The binder covers a patch of short strands and adjoining loops on a ricin B lectin domain-containing protein from Streptosporangiaceae. It is a helical minibinder of 77 residues, and its first two helices face this surface. All structures and binding effects described here are computed predictions, not measurements.

Target sequence: MKLRQKLLAGAALLALGTLVPINTANASPLAGCSPITPQWMNFANNTPVHSSYSGSSDVIGYISTPKIIEASCISTAGNQWWKFDMGARYAYVYDGYRIPL

Starting binder: SDEDEARDAEMRDLIRRLRIFIRLARRYRERGEIDAPIRRQLRIGIRIARIAKAESAPKFHPDFSEAIDQLEELEAS

At the start, binder residues L14, R17, L18, F21, I44 and I48 gather around target W40, and binder Q41 hydrogen-bonds to its backbone. Nearby, binder E10 and D13 form salt bridges with target K67. Each variant makes one substitution in the best design so far and is compared with that design.

## Variant 1: R47K

Swapped into helix 2 of the starting design, R47K is not predicted to alter binding appreciably. The arginine only grazes target L101, whereas the lysine hydrogen-bonds to that residue's backbone. Both side chains are long and positively charged, and the added bond brings no evident benefit. R47 stays.

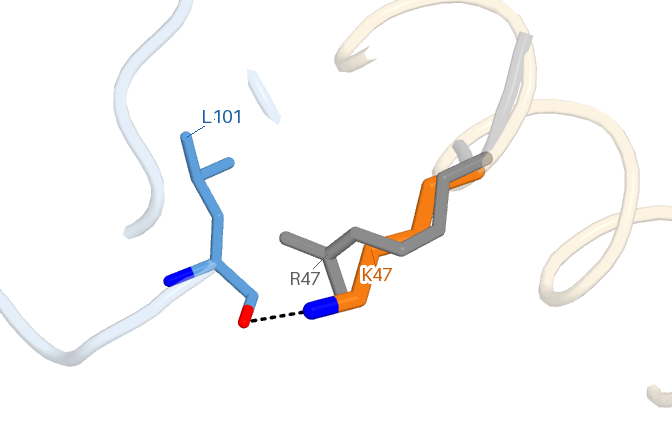
R47K beside target L101, with the old side chain in gray, the new one in orange and target residues in blue. Dashes in these pictures mark polar contacts in a single prediction; the description keeps to bonds found in a majority of the models.

## Variant 2: L18F

Following L18F in helix 1, the modelled complex is less stable. Both leucine and phenylalanine rest against target W40, but binder L24 loses its contact with target P38. The larger, stiffer ring may fit less easily here and disturb how the helix lies. L18 is retained.

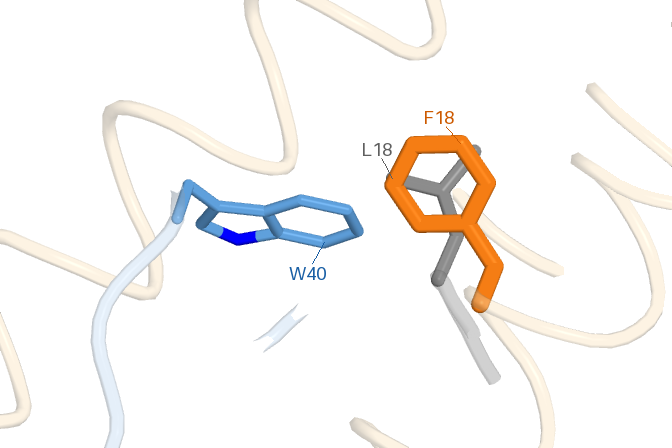
L18F with target W40.

## Variant 3: F21Q

F21Q, also in helix 1, is predicted to render the binder more potent. Glutamine preserves the phenylalanine's contacts with target W40 and I68 and adds a hydrogen bond to W40. Tryptophan is largely nonpolar but carries a ring NH, so an amide that can both lie against it and accept a hydrogen bond plausibly suits it better than a phenyl ring.

Elsewhere, binder D13 gains a hydrogen bond to target T65, and binder L24 and Y28 reach target E70 and P38, respectively. Binder I48 loses touch with target P66. This variant becomes the best design so far.

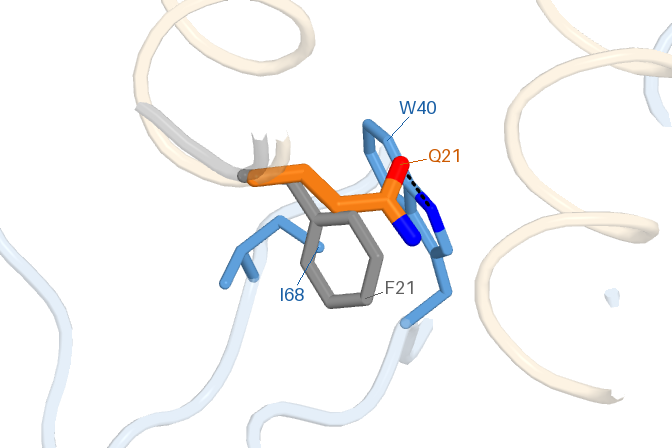
F21Q with target W40 and I68, the old binder superimposed on the new pose.

## Variant 4: A52K

When A52K is introduced into helix 2, predicted binding is greatly weakened. Neither residue makes a steady contact with the target, so the contacts do not explain the loss. A long, charged side chain might disturb the binder's own packing, but that is conjecture. A52 stays.

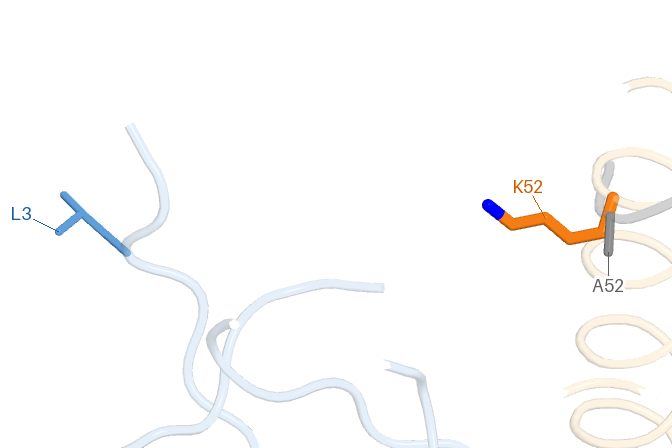
A52K with target L3.

## Variant 5: P62A

The P62A change in helix 3 makes no appreciable difference to computed binding. Neither proline nor alanine holds a contact with the target, and the proline's backbone rigidity seems unimportant to the interface. The substitution is not carried forward.

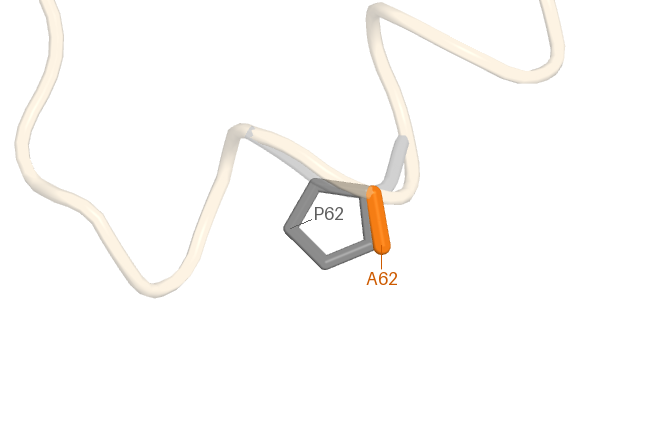
P62A, with no target residue near enough to be drawn.

## Variant 6: Q41K

Following Q41K in helix 2, the complex is predicted to be far less stable. Glutamine lies against target Q39 and hydrogen-bonds to the backbone of W40, while lysine merely brushes the target from T37 to W40.

Helix 1 is affected too. Binder R17 gains a contact with target I68, but binder Q21 and L24 lose theirs with target I68 and E70, and the bond from binder D13 to target T65 disappears. The glutamine amide, which can both donate and accept hydrogen bonds, probably anchors the binder in a way that lysine cannot. Q41 is kept.

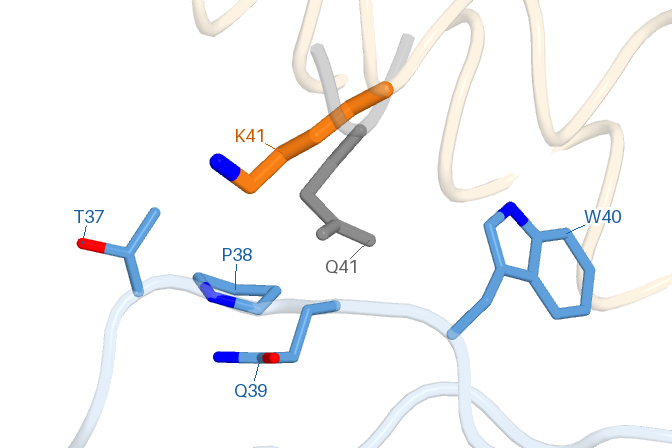
Q41K with target T37, P38, Q39 and W40.

## Variant 7: L18V

L18V renders the binder neither more nor less potent in the prediction. Valine touches target W40 just as leucine does. Together with L18F, this suggests that the position accepts a smaller aliphatic side chain more readily than a bulky aromatic one. Leucine remains.

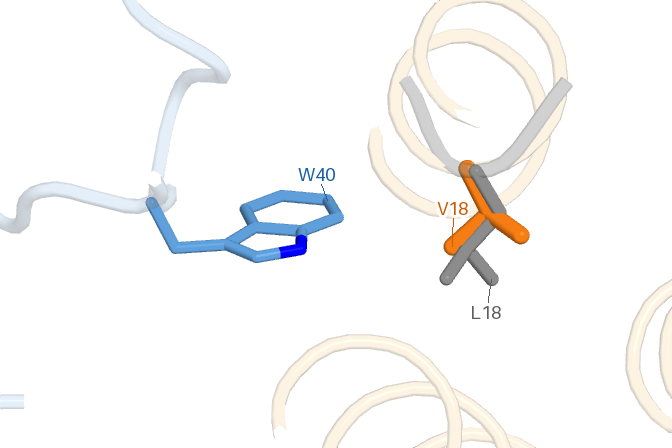
L18V with target W40.

## Variant 8: E10H

When E10H is introduced into helix 1, modelled binding is essentially unchanged. In the best design so far, E10 simply leans on target T65, without its original salt bridge, and histidine does the same. The negative charge therefore seems dispensable. A new hydrogen bond from binder R16 to the backbone of target M86 brings no clear gain, and E10 stays.

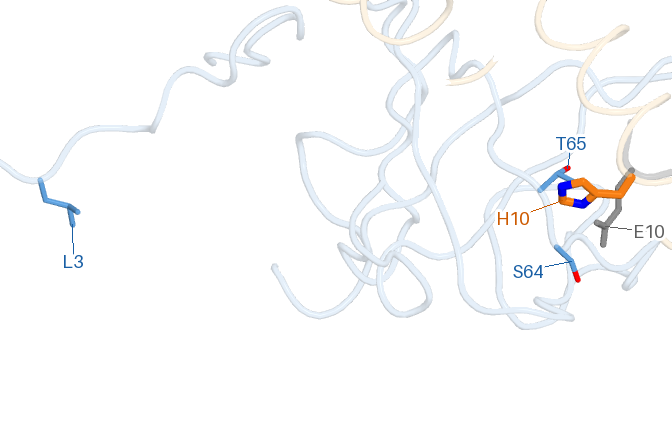
E10H with target L3, S64 and T65.

## Variant 9: R17Q

Swapped into helix 1, R17Q boosts predicted binding. Arginine contacts target W40 and K67 and hydrogen-bonds to the backbone of D85, but it also places a positive charge close to that of K67. Glutamine keeps these contacts, removes the charge and adds a hydrogen bond to the backbone of target I68. Binder I20 also comes to rest against I68.

Relief of repulsion and better backbone pairing probably both contribute, although one substitution cannot separate them. This variant, carrying F21Q and R17Q, becomes the best design so far.

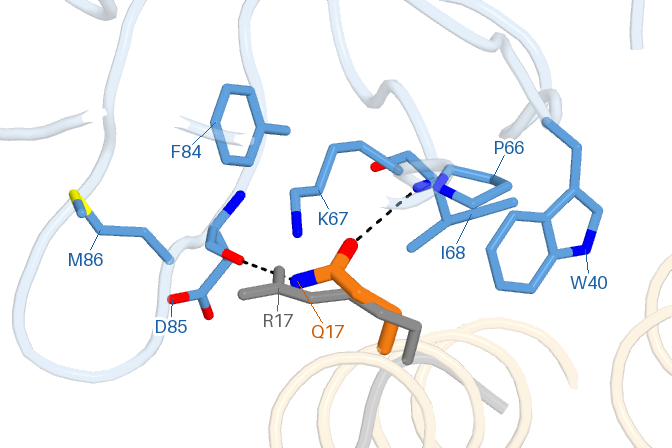
R17Q with target W40, K67, I68, D85 and neighboring residues.

## Variant 10: I38A

Following I38A in helix 2, the modelled complex is about equally stable. Isoleucine and alanine both only skim target T37, so the larger side chain apparently adds little. Binder Y28 gains a contact with T37 and a hydrogen bond to the backbone of target I36, without a clear benefit. Binder I38 is retained.

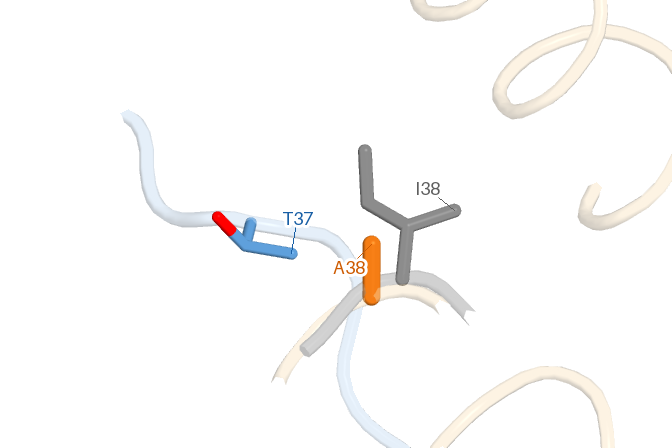
I38A with target T37.

## Variant 11: G45S

G45S in helix 2 is expected to render the binder less potent. Glycine makes only glancing contact with target W40, whereas serine presses against it and forms a hydrogen bond. The binder shifts, however: its Q21 loses both packing and hydrogen bonding with W40, and its I20 leaves target I68. Even a small side chain seems to intrude here, making its own contacts at the expense of better ones. G45 stays.

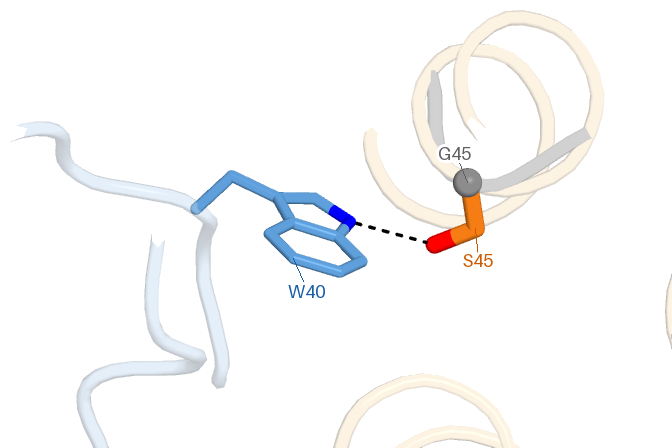
G45S with target W40, the old binder superimposed on the new pose.

## Variant 12: L14V

When L14V is introduced into helix 1, predicted binding remains about the same. Binder L14, which began against target W40, lies against target T65 in the best design so far. The shorter valine maintains that contact, so leucine's extra reach appears unnecessary. The substitution is not adopted.

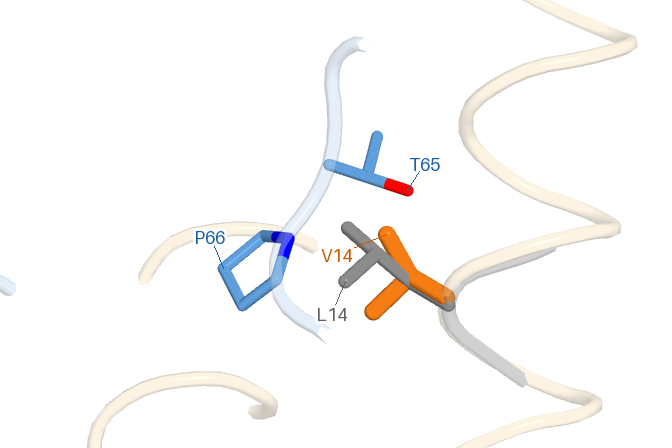
L14V with target T65 and P66.

## Variant 13: I44L

The I44L change in helix 2 has no clear effect on computed binding. Isoleucine contacts target W40, while leucine contacts target L101 instead. The two isomers differ in branching, and one hydrophobic contact seems to compensate for the other. I44 is kept.

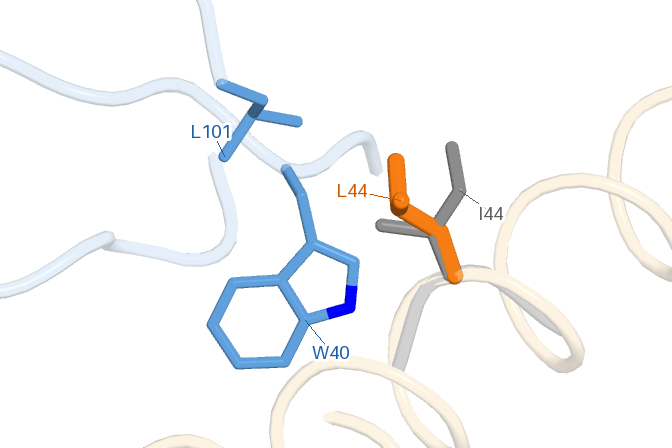
I44L with target W40 and L101.

## Variant 14: L14H

Following L14H, the complex is predicted to be about as stable as before. Histidine takes over leucine's contact with target T65, and the backbone of binder Q41 gains a hydrogen bond to target W40. Since both valine and a polar ring serve here, position 14 appears undemanding. L14 remains.

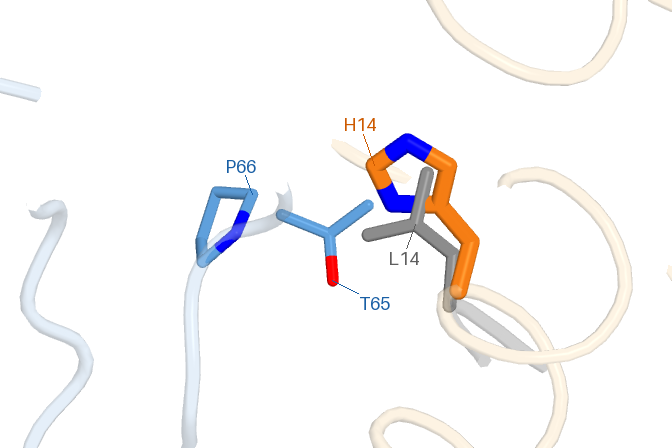
L14H with target T65 and P66.

## Variant 15: G45V

G45V renders the binder far less potent in the prediction. Valine pushes against target W40, which glycine scarcely reaches, and the binder shifts on the surface. Binder L14 gains a contact with W40, but binder Q21 leaves target I68, and target D85 loses both its contact with binder I20 and its salt bridge with binder R23.

Polar serine and nonpolar valine both displace the binder, and the bulkier residue costs more. This points to a lack of room beside the tryptophan. G45 is retained.

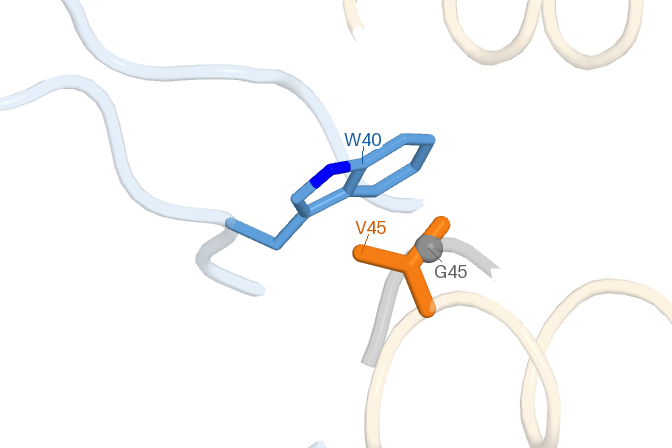
G45V with target W40.

## Variant 16: M11K

When M11K is introduced into helix 1, modelled binding is left essentially unchanged. Neither methionine nor lysine has a lasting contact with the target. The salt bridge between binder R23 and target D85 disappears without an evident cost, suggesting that it is not essential. M11 stays.

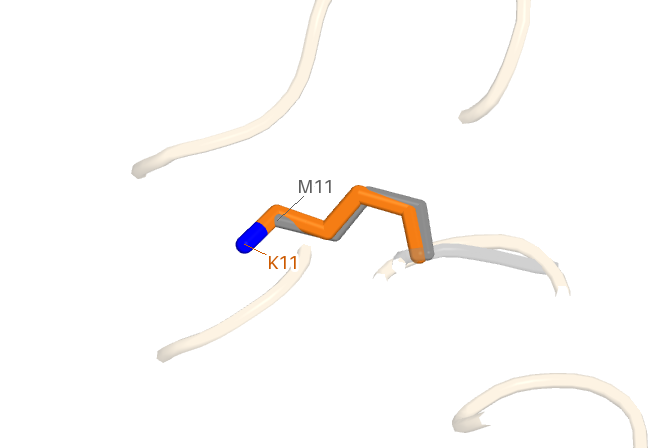
M11K, with no target residue near enough to be drawn.

## What the target asks of a binder

The best design overall is variant 9, which combines F21Q and R17Q. It is predicted to bind far better than the starting design, and its interface is modelled with confidence.

Final binder: SDEDEARDAEMRDLIRQLRIQIRLARRYRERGEIDAPIRRQLRIGIRIARIAKAESAPKFHPDFSEAIDQLEELEAS

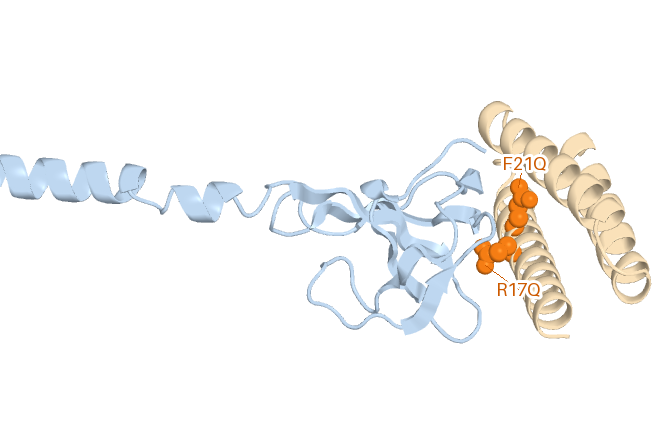
The final complex, with the target in pale blue, the binder in pale orange and the side chains that differ from the start as orange spheres.

The predictions favor a binder that surrounds target W40 with close packing and neutral hydrogen-bonding groups, supplied here by glutamines. Binder Q21 bonds to W40, Q41 to its backbone, and Q17 to the backbone of target I68 and D85 without setting a positive charge beside K67.

Aliphatic side chains at binder positions 18, 44 and 48 complete the packing around W40, with valine tolerated at 18 and leucine at 44. Glycine at 45 appears to leave the room that the tryptophan needs. Binder I20, L24 and Y28 extend the interface over target I68, D85, E70 and P38, although their own roles are untested. Binder positions 10, 11, 14, 38, 47 and 62 tolerate the substitutions tried.

The predictions argue against phenylalanine at binder positions 18 and 21, arginine at 17 and added bulk at 45. They strongly disfavor lysine at 41 and, for reasons that remain unclear, at 52. An extra contact is not enough in itself: the favored substitutions add hydrogen bonds while preserving most of the surrounding fit.